Interviewer: The target is a WW domain-containing protein from Hymenobacter: MRKRLSPPPYSPEIATQLTAFWQGVATLELKYDTYFTSTPSRRSQWQEPQPSTLTENLVLQCTKAPVRLSLHPHLPEEIAQETRALFQQLFGA

The starting nanobody, numbered sequentially along its chain, is: QVQLQESGGGLVQPGGSLRLSCAASGRISSTDAVSWFRQAPGKEREFVATALLNGFLRFYADSVQGRFTVSRDNAKNTVYLQMNSLKPEDTAVYYCAIVQRDASGRKLAYWGQGTQVTVSS

Folding the sequences together gives this model.
């Protein structure tokens, strides 16, 4: 293991963009609260559990440029498209 | 705790304009997101627009893009929804909500009581 602590730092601009991104994610979780607040234990054992938050269904790699977003493949396409649009607004060219 | 009060709703003809206000009080941070939702009778709640209080992020539902604008008043902890080129399908009760994150990253949402917008000829 080369490091215990990631060398930080985001520029102040990246930090601001990250804060805005996570607030946008929280807003999308509110928009789609019927999907994200469903109890996964009601599903049959043969189905994967529904994600409990949008946050748990994405990875934002922000320790290197460029910032990259990955989404869980089971997100509904509508939610995935809106999450990508949010990302592009904040980090896109 | 956060309290929200919407105002500015009313009756307007198609093509008209209205400006809604959402006044926030309580524990408010500049990184808080204020969102507008609407609900017509018999329909599910629909997202309309959001803005961060620091102004860094705004985004809109496709159905209102280009017609509605979110702005804020720095002095009053108030967010506005300027609604232009109104259509009958914009008829709904409009709610504002504020989304915060606690120290653990859990989201919290607070809702206003709503203001009616009616667009009819």
């Amino acid at each position: 293991m080369r490091k215990r602590l990631s060398p930080p730092p985001y520029s102040p601009e990246i930090a601001t963009q990250l804060t805005a991104f996570w607030q946008g994610v929280a807003t999308l979780e509110l928009k789609y609260d019927t999907y994200f607040t469903s109890t996964p234990s009601r599903r049959s054992q043969w189905q994967e559990p529904q994600p409990s938050t949008l946050t748990e269904n994405l990875v934002l790699q922000c320790t290197k440029a460029p910032v990259r977003l990955s989404l869980h493949p089971h997100l509904p396409e509508e939610i995935a498209q809106e999450t990508r649009a949010l990302f592009q607004q904040l980090f896109g060219a | 705790q956060v309290q929200l009060q919407e105002s500015g709703g009313g009756l307007v003809q198609p093509g008209g304009s209205l400006r809604l206000s959402c006044a926030a009080s309580g524990r408010i941070s500049s990184t808080d997101a204020v969102s507008w939702f609407r609900q017509a009778p018999g329909k599910e709640r629909e997202f309309v627009a959001t803005a961060l209080l620091n102004g860094f992020l705004r985004f809109y539902a496709d159905s209102v893009q280009g017609r509605f604008t979110v702005s804020r008043d720095n002095a009053k902890n108030t967010v506005y929804l300027q609604m232009n080129s109104l259509k009958p399908e914009d008829t709904a009760v409009y709610y504002c909500a504020i989304v915060q994150r606690d120290a653990s990253g859990r989201k919290l949402a607070y809702w206003g009581q709503g203001t009616q917008v009616t667009v009819s000829s």

Designer: All structures and outcomes here are computed predictions, not measurements.

Interviewer: What does phenylalanine in place of the binder's Leu52 do?

Designer: The modelled interface deteriorates sharply. In CDR2, Leu52 rests against the target's helical Ala20 and Gln23. The mutant has no reliable pose, perhaps because the ring is too bulky there.

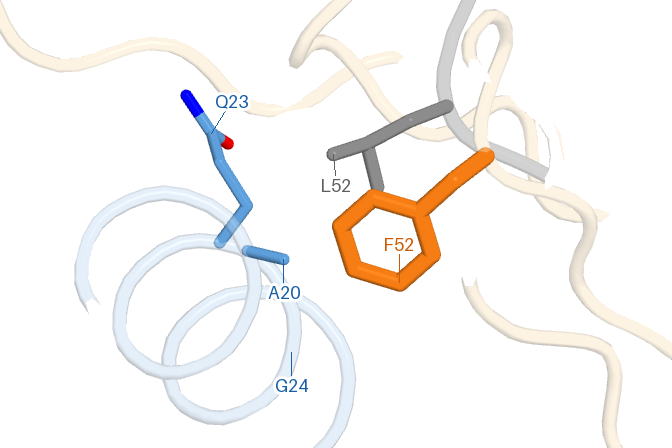
Phenylalanine in place of Leu52 near Ala20, Gln23 and Gly24, with the old side chain gray, the new orange and target residues blue. Only one of the repeated predictions is pictured each time, with dashes for its possible hydrogen bonds; a bond that most other predictions lack is treated as absent in the text.

Interviewer: And phenylalanine in place of Leu57, also in CDR2?

Designer: Computed binding drops steeply. Leucine nestles against the target's Leu86, Gln89 and Leu90. Phenylalanine leaves the pose uncertain, suggesting that this greasy patch needs the right shape as well as hydrophobicity.

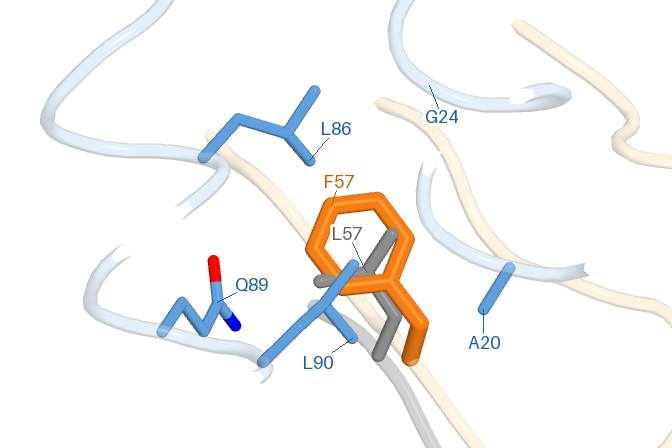
Phenylalanine in place of Leu57, beside the target's Leu86, Gln89 and Leu90.

Interviewer: What about lysine in place of Ser35, in CDR1?

Designer: It is predicted to bind far more weakly. Serine only grazes the target's Thr27, and lysine yields no dependable pose. A long, charged side chain may not fit there.

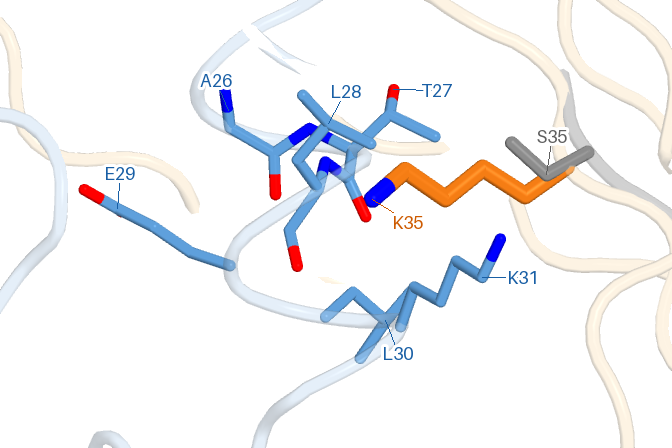
Lysine in place of Ser35, overlaid on the earlier pose near the target's Thr27 and Leu30.

Interviewer: Glutamate in place of CDR1's Asp32?

Designer: That probably weakens predicted binding. Either acid just brushes the target's Gln23. The possible cost lies elsewhere: the binder's Thr31 loses its backbone hydrogen bond to Gln23, and its Phe59 leaves the target's Thr27.

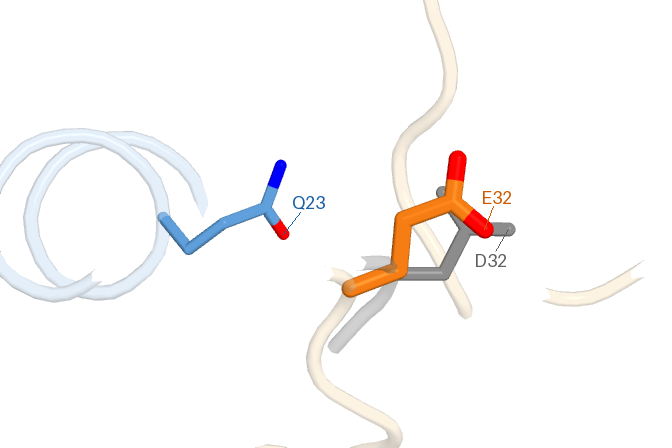
Glutamate in place of Asp32, beside the target's Gln23.

Interviewer: How does isoleucine in place of Val99, in CDR3, fare?

Designer: The modelled interface improves, and this candidate becomes the reference. The backbone hydrogen bond to the target's Gln23 stays, while packing shifts from Ala26 to Thr27 and Leu30, plausibly through the extra carbon's reach. The binder's Phe47 gains contact with the target's Thr27, and its Arg101 with Trp22, though its Arg45 loses a salt bridge to Asp33.

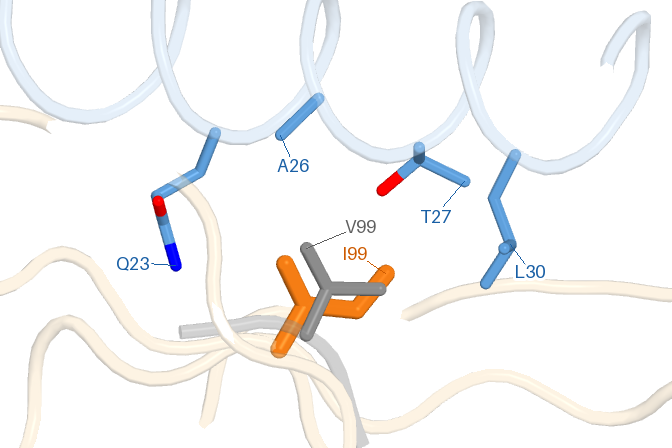
Isoleucine in place of Val99, among the target's Gln23, Ala26, Thr27 and Leu30.

Interviewer: On that reference, isoleucine in place of Leu52?

Designer: Computed binding goes down. Isoleucine keeps the target's Ala20 but loses Gln23. Despite some new packing nearby, the binder's Phe56 leaves the target's Thr16, and backbone hydrogen bonds from Thr31 and Arg58 to the target disappear. The altered shape may shift the loop.

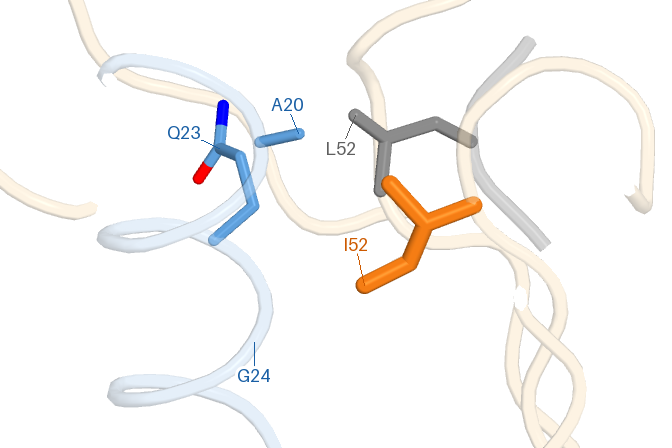
Isoleucine in place of Leu52, near the target's Ala20 and Gln23.

Interviewer: Leucine in place of Ile99?

Designer: This is predicted to weaken binding. Leucine retains isoleucine's contacts and adds the target's Ala26, but the binder's Arg101 stops packing against the target's Trp22. Branching next to the backbone may support CDR3 better.

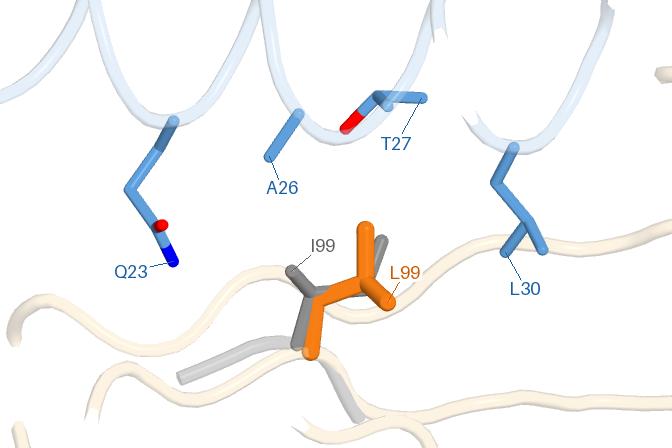
Leucine in place of Ile99, with the target's Gln23, Ala26, Thr27 and Leu30.

Interviewer: What happens with glycine in place of Ser35?

Designer: The modelled interface deteriorates badly, with no trustworthy pose. Serine's faint contact with the target's Thr27 hardly explains that. Since lysine also fares poorly, serine may support the nanobody's own structure.

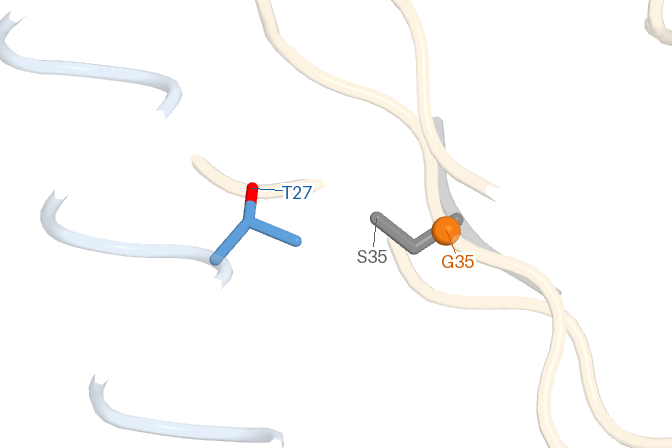
Glycine in place of Ser35, overlaid on the earlier pose by the target's Thr27.

Interviewer: Asparagine in place of Thr31, in CDR1?

Designer: The candidate is predicted to bind more weakly. Like threonine, asparagine lies against the target's Thr19 and makes a backbone hydrogen bond to Gln23. The binder's Ile99 even gains the target's Ala26, so the contacts don't explain the decline.

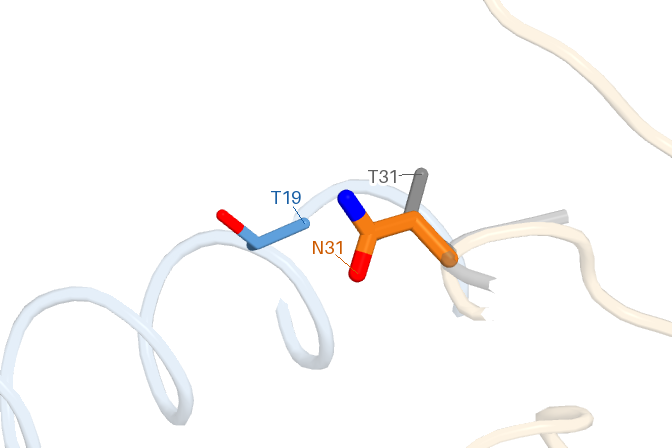
Asparagine in place of Thr31, beside the target's Thr19.

Interviewer: And glycine in place of Ile99?

Designer: Computed binding falls a long way, and no clear pose emerges. Glycine has no side chain to cover the target's Thr27 and Leu30, and may also loosen CDR3.

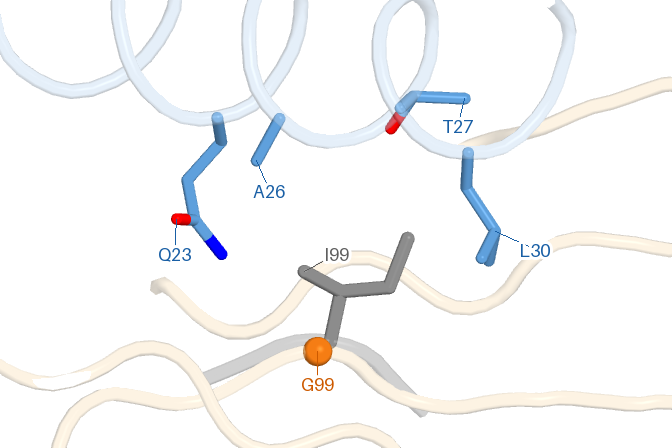
Glycine in place of Ile99, overlaid on the earlier pose near the target's Thr27 and Leu30.

Interviewer: Glutamate in place of Phe59, in CDR2?

Designer: It is predicted to weaken binding greatly. The ring covers the target's Thr27, Leu28 and Leu86. Glutamate gives no credible pose, presumably because burying a charge against that largely nonpolar surface is costly.

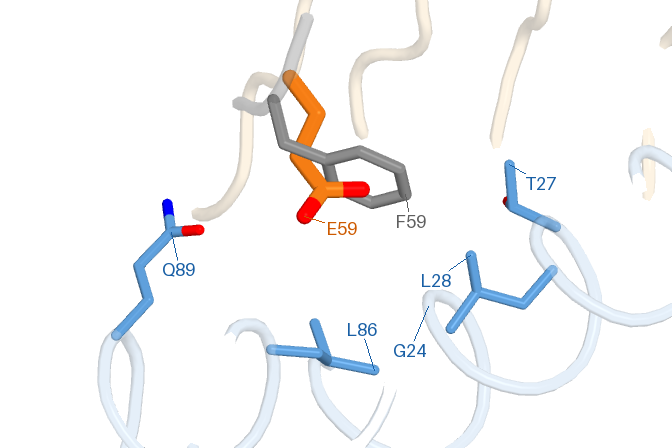
Glutamate in place of Phe59, near the target's Thr27, Leu28 and Leu86.

Interviewer: What about asparagine in place of Phe56?

Designer: The modelled interface deteriorates severely. Phenylalanine leans on the target's Thr16, whereas asparagine leaves the binder without a settled pose. A polar amide may be a poor substitute for that nonpolar packing.

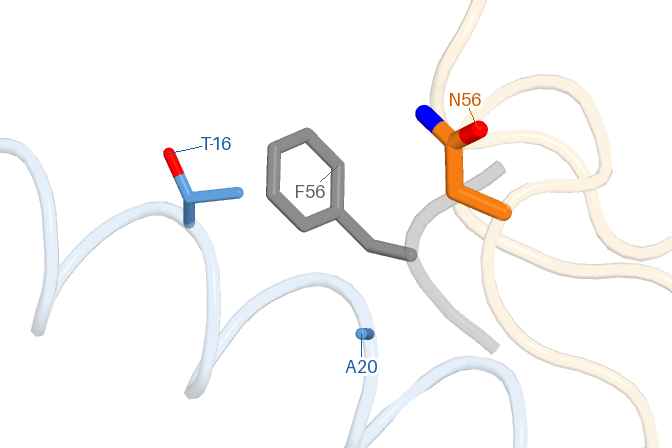
Asparagine in place of Phe56, overlaid on the earlier pose by the target's Thr16 and Ala20.

Interviewer: Threonine in place of Arg58, in CDR2?

Designer: Computed binding goes up, making this the reference, with Ile99 retained. Both residues hydrogen-bond through the backbone to the target's Gln89, so arginine's long side chain appears dispensable. The binder's Ile99 adds contact with the target's Ala26, but that doesn't clearly account for the gain.

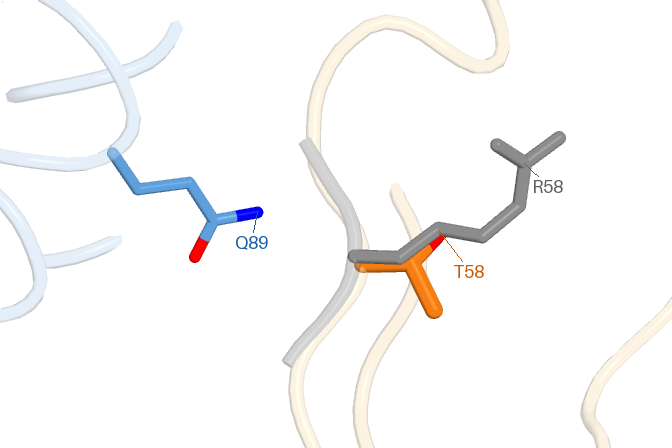
Threonine in place of Arg58, beside the target's Gln89.

Interviewer: Now take proline in place of Thr50, valine in place of Phe56, and phenylalanine in place of both Ile99 and Gln100.

Designer: This candidate is predicted to bind much more weakly, and its pose is unreliable. In the reference, CDR2's Thr50 touches the target's Thr27, and Phe56 spans Thr16, Gln17, Ala20 and Leu90. In CDR3, Ile99 covers the target's Ala26, Thr27 and Leu30, while Gln100 skims Gln23. Proline could distort the backbone, or the rings could crowd the helix, but no mutation can be blamed individually.

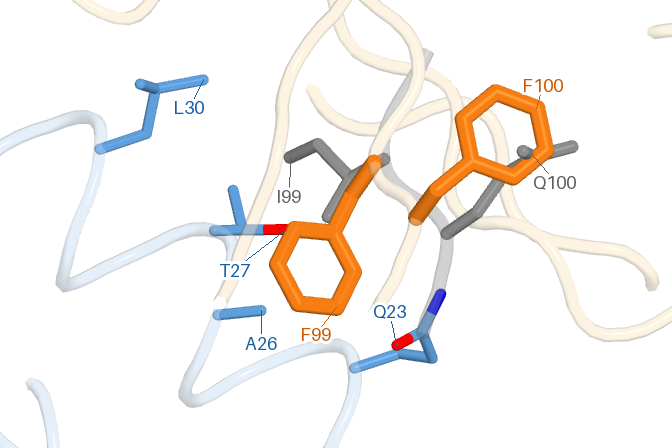
Phenylalanine in place of Ile99 and Gln100, overlaid on the earlier pose near the target's Gln23, Ala26, Thr27 and Leu30.

Interviewer: What about valine in place of both Phe56 and Ile99, asparagine in place of Arg101, and arginine in place of Leu108?

Designer: Together they are predicted to strengthen binding, and all enter the reference. Val56 keeps the target's Thr16 and Ala20, giving up Gln17 and Leu90. Val99 keeps Ala26 and Leu30 but loses Thr27 and the backbone bond to Gln23. In CDR3, Asn101 drops arginine's hydrogen bonds to the target's Trp22 and Gln23, and position 108 makes no lasting contact either way.

Elsewhere, the binder's Leu57 gains the target's Gln89 and its Ala109 gains Leu30, while its Lys107 leaves Ala26. The contacts don't readily explain the improvement, and no single mutation can take credit.

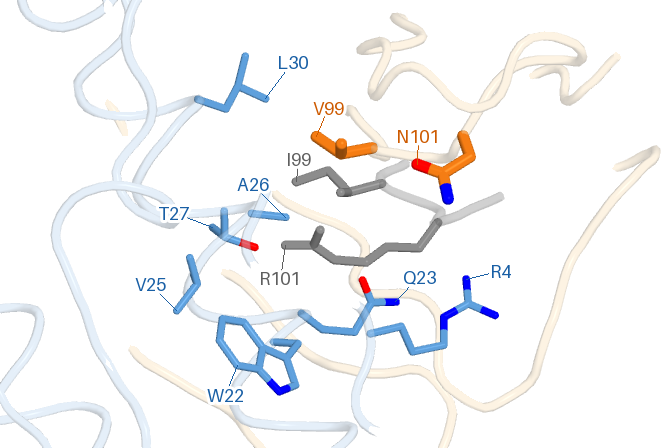
Valine in place of Ile99 and asparagine in place of Arg101, near the target's Trp22, Gln23, Ala26 and Leu30.

Interviewer: Threonine in place of Leu52?

Designer: Computed binding is about unchanged, so the reference stays. Threonine loses the target's Ala20 and only grazes Gln23, and the binder's Leu57 slips off the target's Gln89. Leucine's packing seems dispensable in this background, so the earlier setbacks here may reflect awkward fit more than lost contact.

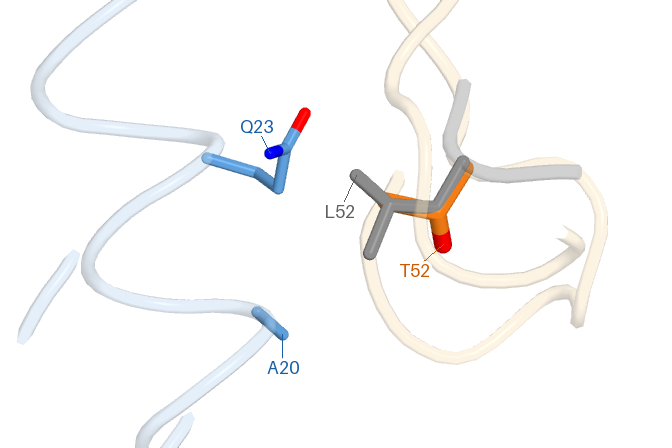
Threonine in place of Leu52, near the target's Ala20 and Gln23.

Interviewer: And proline in place of Thr31, isoleucine in place of Leu52, and glycine in place of both Leu57 and Lys107?

Designer: The modelled interface deteriorates drastically, leaving no convincing pose. The glycines remove Leu57's packing against the target's Ala20, Leu86, Gln89 and Leu90, along with Lys107's salt bridge to Glu29 and hydrogen bond to Thr55. The other mutations alter residues facing the target's Thr19, Ala20 and Gln23. Isoleucine was unfavorable alone earlier, but the contributions here can't be separated.

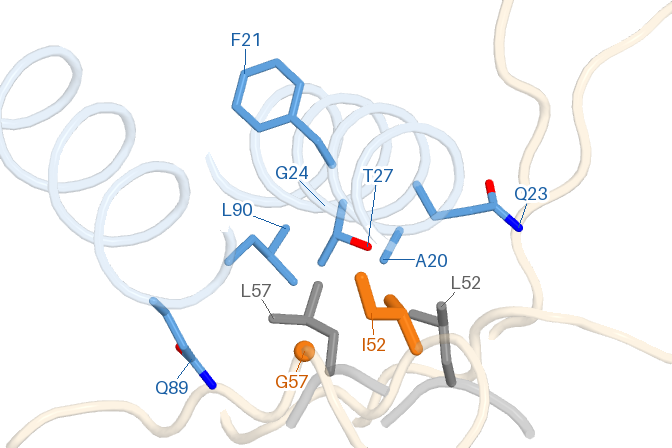
Isoleucine in place of Leu52 and glycine in place of Leu57, overlaid on the earlier pose near the target's Ala20, Gln23, Gln89 and Leu90.

Interviewer: Which candidate is best overall?

Designer: The one carrying Val56, Thr58, Asn101 and Arg108, with position 99 back to valine. It has a confidently modelled interface and is predicted to bind far more tightly than the starting design.

Its sequence is: QVQLQESGGGLVQPGGSLRLSCAASGRISSTDAVSWFRQAPGKEREFVATALLNGVLTFYADSVQGRFTVSRDNAKNTVYLQMNSLKPEDTAVYYCAIVQNDASGRKRAYWGQGTQVTVSS

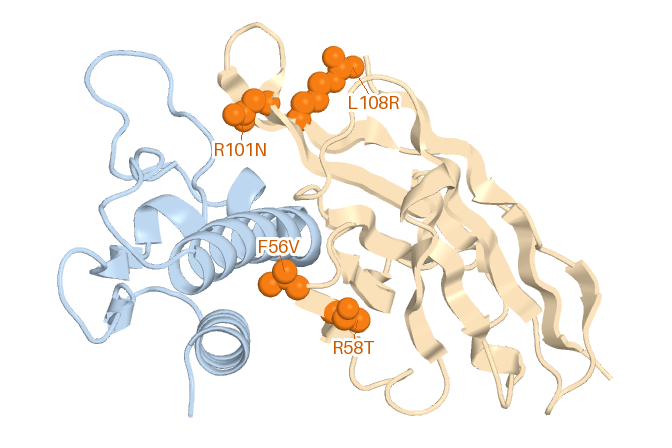
The final complex, with the target pale blue, the binder pale orange and side chains that differ from the start as orange spheres.

Interviewer: What does this target want from a binder?

Designer: The predictions favor well-fitted nonpolar side chains against its helices. That means the binder's Leu57 on the target's Leu86 and Leu90, Phe59 on Thr27 and Leu28, valine or phenylalanine at 56 by Thr16, and valine or isoleucine at 99 by Ala26 and Leu30. Position 52 accepts leucine or threonine, and threonine is favored at 31 and 58, the latter with a backbone bond to the target's Gln89.

The framework's Phe37, Phe47 and Trp111 cover the target's Leu30 and Lys31, while the binder's Arg45 and Lys107 pair with Asp33 and Glu29, though none of these was changed alone.

The predictions argue for keeping the binder's Ser35 and avoiding phenylalanine at 52 or 57, isoleucine at 52, asparagine at 56, glutamate at 59, and glycine or leucine at 99.